# Editing a nanobody against an N-6 DNA methylase

The target was an N-6 DNA methylase from Intestinibacter sp., possibly a single domain of it.

Target sequence: MKLSEEVKNKIIEILDSQEFKSNLYEGLTEEKRKELGQFYTPGKLCIQMIEKFDCDSLSNKNILDPTCGSGNLLIACLIAGADSDKLFGNEYDSIAVDLCRKRLNRCCDILNKPHIKDYQIHQGNALGKWCLTDFSEEYLTKFDPQYIDDENYINNKQKQVSLF

Starting nanobody, numbered sequentially along the chain: QVQLQESGGGLVQAGGSLRLSCAASGNILSLNIMGWYRQAPGKEREFVAGINRGGSANYADSVKGRFTISRDNAKNTVYLQMNSLKPEDTAVYYCAVINIRVSGLIITQIYWGQGTQVTVSS

The predicted pose of the binder on its target:
């Protein structure tokens, strides 16, 4: 899909602001800030990832980041027109989960959109289980469009992430 | 852009059986899930069963062992065999097709049928 220059500029402006940079979150140890920084996705990369999709709009679509970190890509989707009640994330780090919820809700306030529910950002590796309520989901079987099944999705996603 | 046509609903006695069918047409992506949901009066729509293109199925706990989902990929048709029906299975049953896009994110879009009434009398 093609984002307007106005939307792209807004994504960069918000994600590059001090308030939204997760590695600058006050009250964390220096080691924790460094750890969370490895999940930071720059606004330009978020734009590129969104523009790779062959759809005209993010509205009326369920959107999942199965390794969402502190939520940069989900925030970019929200700015790009996704519905706040249809954004979902999974992350094993409880501090990153809390940051993701807070940062998404702050962006919702800026955009005058409803806050997310806590269950939309899931902590842990039980992605398939909670996704079934929102996706009817064997969606975990979708990373290998030929033959991936439910049990293999998390393993394949972890391999893909490690190649970055 | 996806059209769904359901059939097979009706009235049945408790302990009886019904078979639902749903034919899908239009812009169905190669990566998709077909499934069934139901909605009883005054309740939220709930998941019943889903099946991927490879034939892997998932069921709600309340129907496991009684219901069987299957699909014909050549016809884009999904089936729900409902056995040992109970009055609590009474609902409008909706066919669903879920188109899936994957590229670092997972983006889905659900298309719904119009629903077919299933009534299980005691």
């Amino acid at each position: 899909m093609k984002l307007s220059e106005e939307v792209k500029n807004k994504i960069i402006e918000i994600l590059d602001s001090q308030e939204f940079k997760s590695n600058l979150y006050e009250g964390l140890t220096e080691e924790k800030r460094k750890e969370l920084g490895q999940f930071y996705t720059p606004g330009k990369l978020c734009i590129q990832m969104i523009e790779k999709f062959d759809c005209d709009s993010l509205s009326n679509k369920n959107i999942l980041d199965p390794t969402c970190g502190s939520g940069n890509l989900l925030i970019a989707c929200l700015i790009a027109g996704a519905d706040s009640d249809k954004l979902f994330g999974n992350e094993y780090d409880s501090i990153a989960v809390d940051l993701c919820r807070k940062r998404l809700n702050r962006c919702c306030d800026i955009l005058n959109k409803p806050h997310i529910k806590d269950y939309q950002i899931h902590q842990g590796n039980a992605l398939g289980k909670w996704c079934l309520t929102d996706f009817s989901e064997e969606y975990l079987t979708k990373f290998d469009p030929q033959y991936i099944d439910d049990e293999n999705y998390i393993n394949n996603k972890q391999k893909q992430v490690s190649l970055f | 852009q996806v059209q769904l046509q359901e059939s097979g609903g009706g009235l049945v006695q408790a302990g009886g059986s019904l078979r639902l069918s749903c034919a899908a047409s239009g812009n169905i992506l190669s990566l998709n899930i077909m499934g069934w949901y139901r909605q009883a009066p005054g309740k939220e729509r709930e998941f019943v069963a889903g099946i991927n293109r490879g034939g892997s199925a998932n069921y709600a706990d309340s129907v496991k062992g009684r219901f069987t989902i299957s699909r014909d990929n050549a016809k884009n048709t999904v089936y729900l065999q409902m056995n040992s029906l109970k009055p609590e299975d009474t609902a409008v049953y909706y066919c669903a097709v879920i188109n899936i896009r994957v590229s670092g994110l997972i983006i889905t879009q659900i298309y719904w049928g119009q629903g077919t009434q299933v009534t299980v009398s005691s």

All structures and binding effects described here came from computation rather than measurement.

1. Relative to the starting design, the first parent, L105→S made the nanobody a far poorer predicted binder. L105, in CDR3, had nestled among the target's F53, I63, D65 and L73. With serine, no reliable binding arrangement emerged, probably because a small polar side chain could not fill this mostly greasy pocket. Leucine stayed.

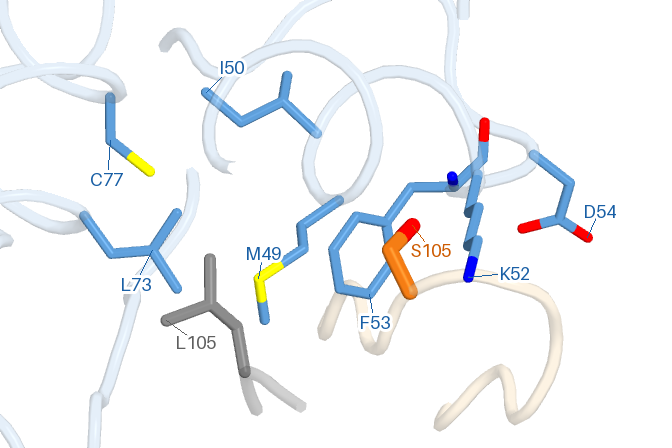
L105→S laid onto the earlier design's pose near target F53, L73 and C77, with the old side chain gray, the new one orange and target residues blue. Throughout, dashed lines are the polar contacts of just the one model drawn; the text counts only contacts that most of the models share.

2. The design bearing S103→G was predicted to stick to the target better than the parent. The CDR3 serine had rested against target F53, whereas glycine only grazed F53 and Y153. As the nanobody resettled, its R101 traded a salt bridge with target D54 for a backbone hydrogen bond, and its G104 lost a hydrogen bond to target K157. These contacts did not explain the gain, though glycine may have eased a tight turn. This became the parent.

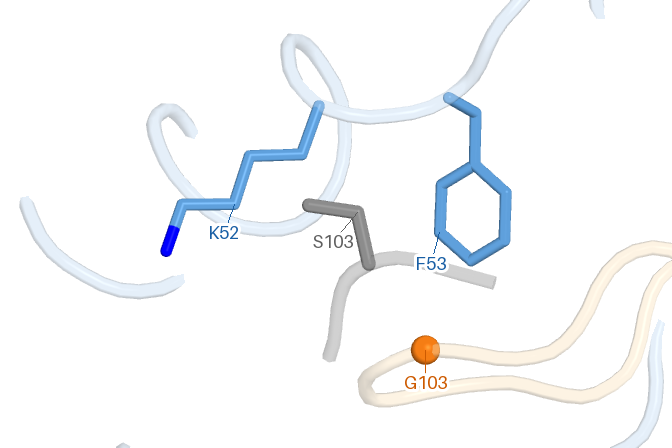
S103→G beside target K52 and F53.

3. Predicted binding after L105→I was worse than the parent's. Isoleucine kept target F53 and D65 and picked up L64, but lost I63 and L73. Although just as hydrophobic as leucine, it branches nearer the backbone, which may have limited its reach into the pocket. A new contact between the nanobody's T108 and target F143 did not compensate, and the edit was dropped.

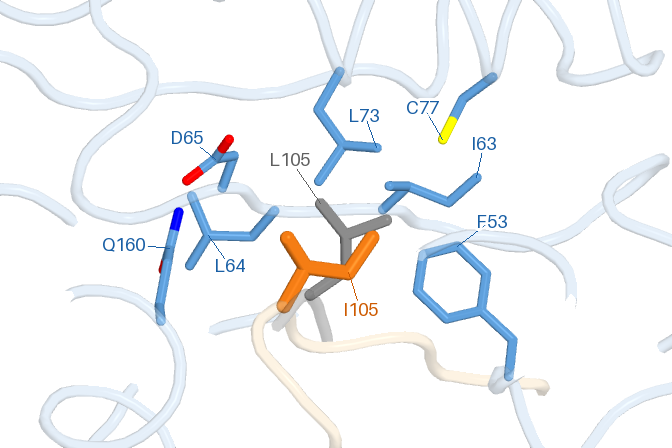
L105→I among target F53, I63, L64 and L73.

4. The variant with I98→V and L105→F, both in CDR3, was predicted to bind about as well as the parent. Phenylalanine kept all of leucine's partners and also reached target M49, I50 and C77, suggesting the pocket had room for a ring. Position 98 lost target T133, and the nanobody's R101 lost its hydrogen bond, while new contacts formed with target F143 and Y147. Gains and losses may have cancelled. The parent stayed.

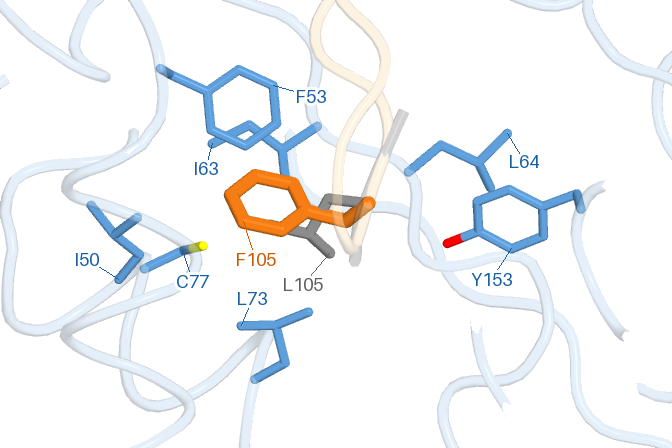
L105→F among target I50, F53, I63, L73 and C77.

5. N58→G left the nanobody equivalent to the parent in predicted binding. The CDR2 asparagine had leaned on target D144 and Y147, and glycine made no lasting contact. That peripheral patch apparently contributed little. The edit was not kept.

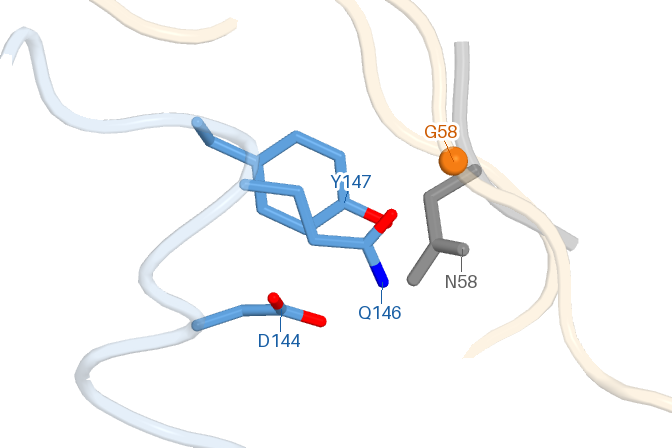
N58→G near target D144, Q146 and Y147.

6. The design bearing A57→T and G104→R was predicted to hold the target better than the parent. Position 57, in CDR2, stayed off the interface. In CDR3, glycine had only skimmed the surface, but arginine lay along the target's helical residues M49 and L73, formed a salt bridge with D65 and hydrogen-bonded to the backbone of T67. Its long stem and charged tip plausibly suited this mixed surface, though the edits were not tested separately. Both entered the new parent.

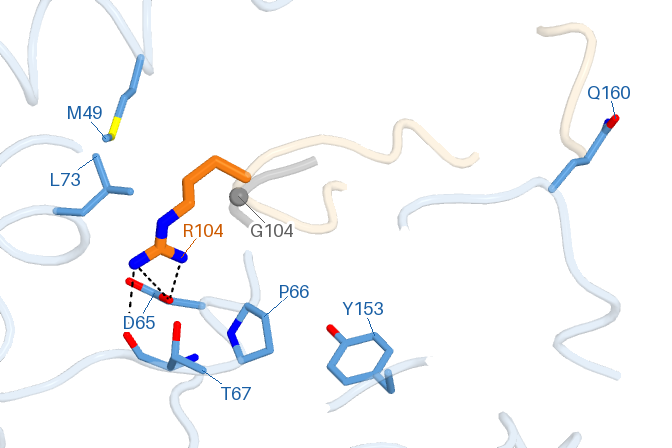
G104→R with target M49, D65, T67 and L73.

7. Computed binding after I107→P was far worse than the parent's. The CDR3 isoleucine had contacted target F53, K61 and I63, and with proline the complex could not be modelled with confidence. The nanobody's neighbouring I106 and T108 had paired backbone to backbone with target L64 and N62, so proline probably distorted that strand pairing as well as removing hydrophobic bulk. Isoleucine stayed.

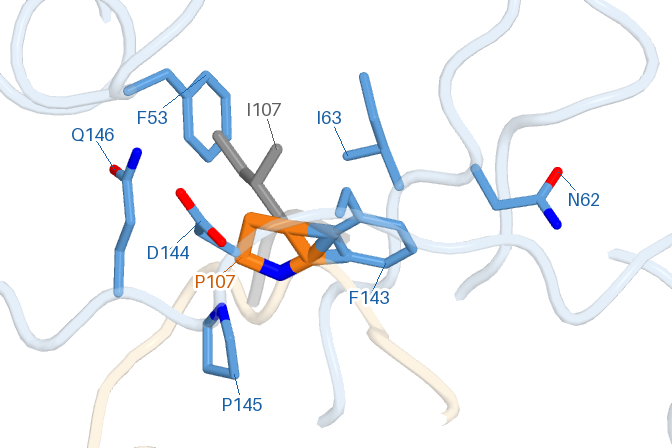
I107→P near target F53, N62 and I63.

8. The variant with T57→L and Q109→W bound worse in the prediction. Position 57 still made no stable contact. In CDR3, Q109 had hydrogen-bonded to target K61, while tryptophan merely lay against it. Elsewhere, the nanobody's T108 gained a hydrogen bond to target N62, and its R101 swapped its hydrogen bond to target D54 for a salt bridge and left C55. Losing glutamine's polar bond was a possible cause, and neither edit was kept.

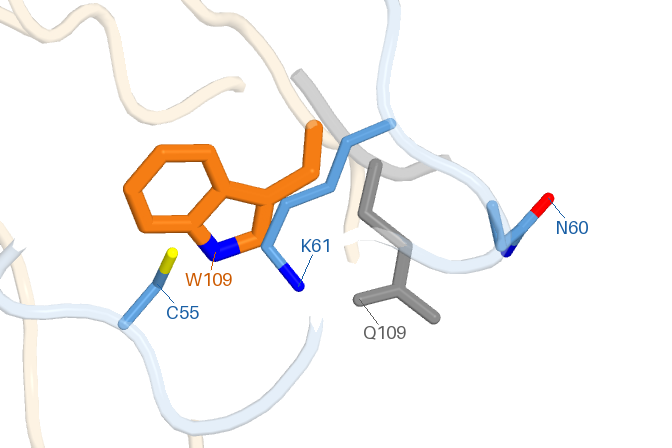
Q109→W beside target C55, N60 and K61.

9. Relative to the parent, L105→I with I106→F made a poorer predicted binder. F106 kept the backbone bond to target L64 and spread onto P66, L132 and F135. However, I105 again missed target I63, and the nanobody's R101 and R104 slipped off target F53 and L73, respectively. Since L105→I had already hurt alone, phenylalanine could not be blamed. Both edits were dropped.

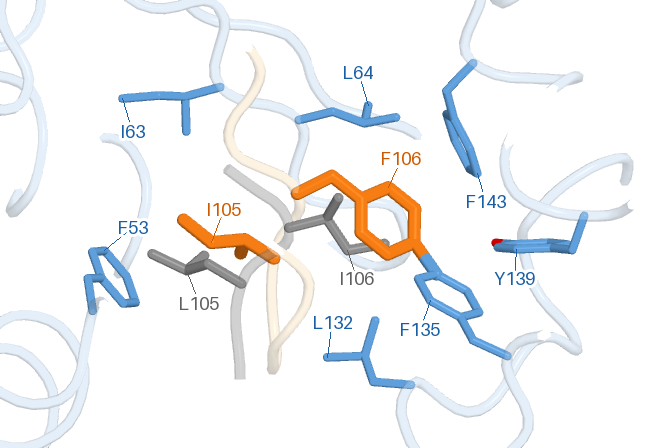
I106→F and L105→I with target F53, I63, L64, L132 and F135.

10. The design bearing S56→T and G103→A was expected to stick less well than the parent. Position 56, in CDR2, lay clear of the target either way. Alanine pressed against target F53 where glycine had hardly reached it. Together with the earlier serine, this suggested that even a small side chain at 103 crowded the loop or restricted its bend. The parent was retained.

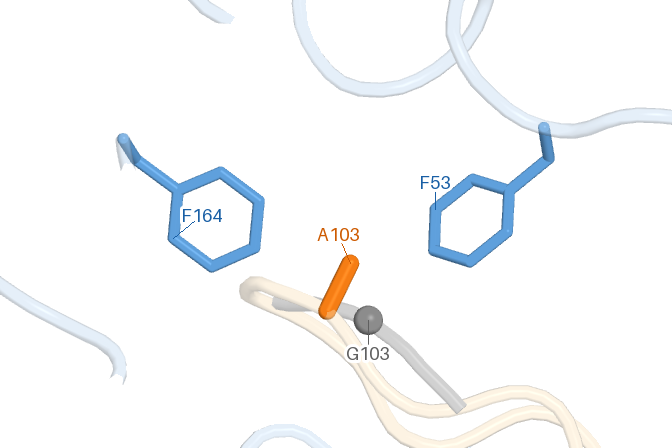
G103→A near target F53 and F164.

11. Predicted binding after R104→G and T108→V fell below the parent's. Glycine gave up arginine's bonds to target D65 and T67 and only brushed M49 and L73. Valine preserved the backbone bond to target N62 but lost threonine's contact with F143. Either loss could have mattered, and both edits were discarded.

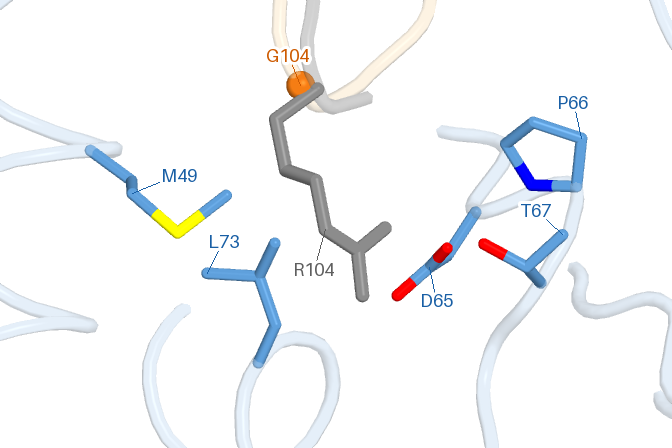
R104→G beside target M49, D65, T67 and L73.

12. The variant with I100→L and R101→K, both in CDR3, was predicted to bind worse. Neither residue at 100 engaged the target. Lysine kept the hydrogen bond to the backbone of target D54 and added a salt bridge there, but lost arginine's contacts with F53 and C55. Arginine's broad, flat end may have mattered more than charge pairing. The parent stood.

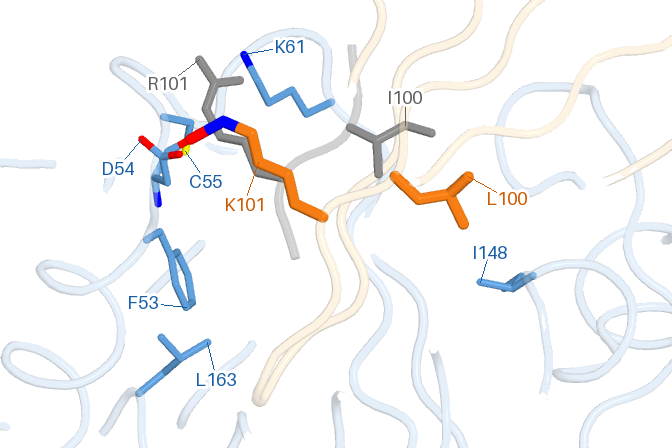
R101→K and I100→L with target F53, D54, C55 and K61.

13. Compared with the parent, I33→V and R104→S gave a roughly equivalent predicted binder. V33, in CDR1, made only a faint contact with target D144. Serine still touched target M49 but lost L73 and the bonds to D65 and T67. Unless valine compensated, arginine's salt bridge was less important than it had looked. Neither edit was carried forward.

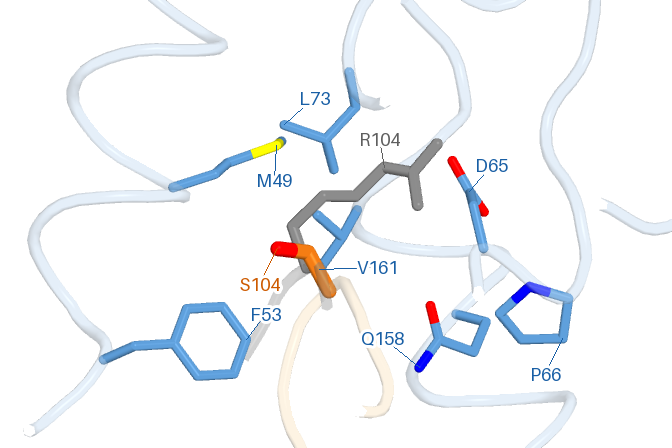
R104→S near target M49, D65 and L73.

14. The design bearing I98→G and R101→D was predicted to stick far worse than the parent. Aspartate kept the hydrogen bond to the backbone of target D54 but lost F53 and C55, and it put a negative charge beside an acidic residue. Position 98 was by now out of contact, though glycine there may have loosened CDR3. The nanobody's I110 newly met target L140, but the pair was rejected.

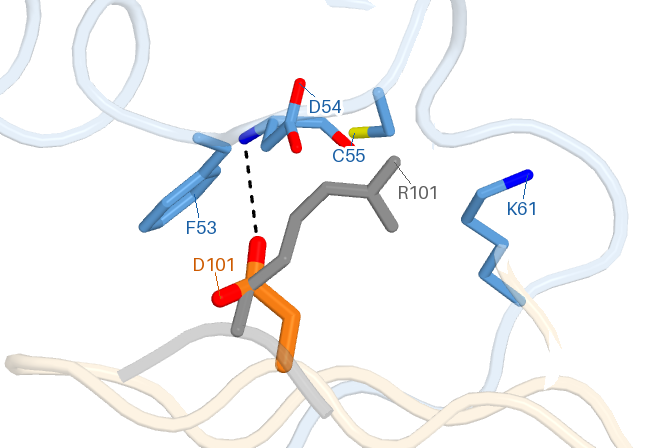
R101→D beside target F53, D54 and C55.

15. Computed binding after R101→K and G103→Y was far worse than the parent's. No dependable complex emerged, so the new contacts could not be read. Lysine had appeared in a smaller setback earlier, which pointed to the bulky tyrosine, placed where glycine had sat close to target F53, as a likely added burden. Neither edit was kept.

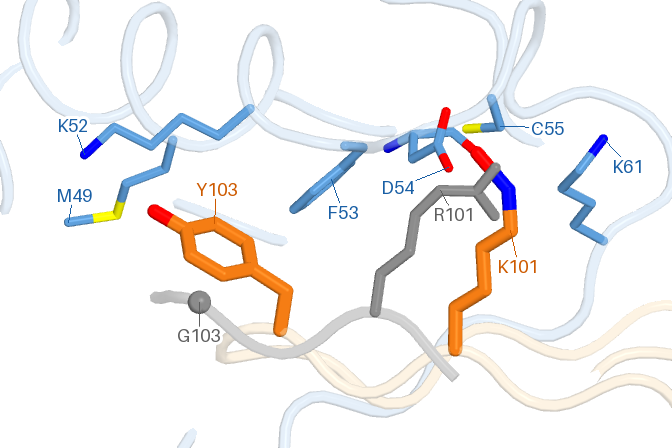
R101→K and G103→Y near target K52, F53, D54 and C55.

16. The variant with I98→T and I110→T was predicted to bind better than the parent. Neither CDR3 threonine held a contact with the target, and of the isoleucines only I110 had grazed it, at T141. The nanobody shifted, but its contacts did not explain the improvement. Both edits were kept.

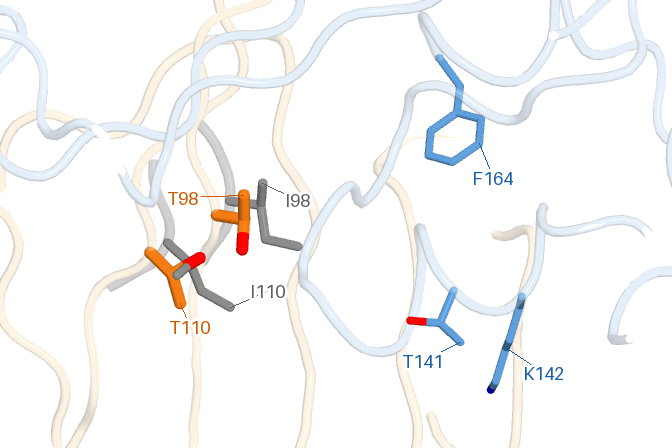
I110→T and I98→T with target T141, K142 and F164.

That design was the best overall, with far better predicted binding than the start and a confidently modelled interface. It carried A57→T, I98→T, S103→G, G104→R and I110→T.

Final sequence: QVQLQESGGGLVQAGGSLRLSCAASGNILSLNIMGWYRQAPGKEREFVAGINRGGSTNYADSVKGRFTISRDNAKNTVYLQMNSLKPEDTAVYYCAVTNIRVGRLIITQTYWGQGTQVTVSS

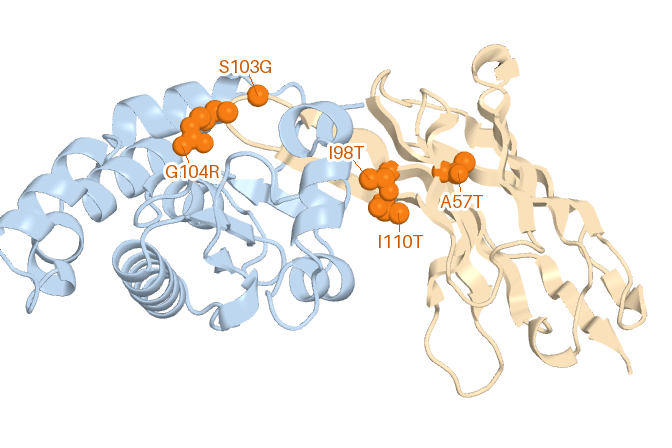
The whole final complex, with the target pale blue, the nanobody pale orange and side chains that differ from the start shown as orange spheres.

The predictions favored an interface carried by CDR3, with the nanobody's I106 and T108 pairing through their backbones with target L64 and N62. On that strand, they favored hydrophobic isoleucine at 107 and leucine at 105, filling the site around target F53, I63 and L73. Phenylalanine at 105 appeared tolerable, while isoleucine or serine there, and proline at 107, were substitutions to avoid.

Around this core, the predictions favored glycine at 103, arginine at 101 against target F53, D54 and C55, and glutamine at 109 bonding to target K61. Designs with a side chain at 103, lysine or especially aspartate at 101, or tryptophan at 109 fared worse, though mostly alongside other edits. Position 104 suited arginine reaching toward target D65, with serine apparently acceptable too. Threonines at 98 and 110 were favored as a pair, without a clear reason at the interface.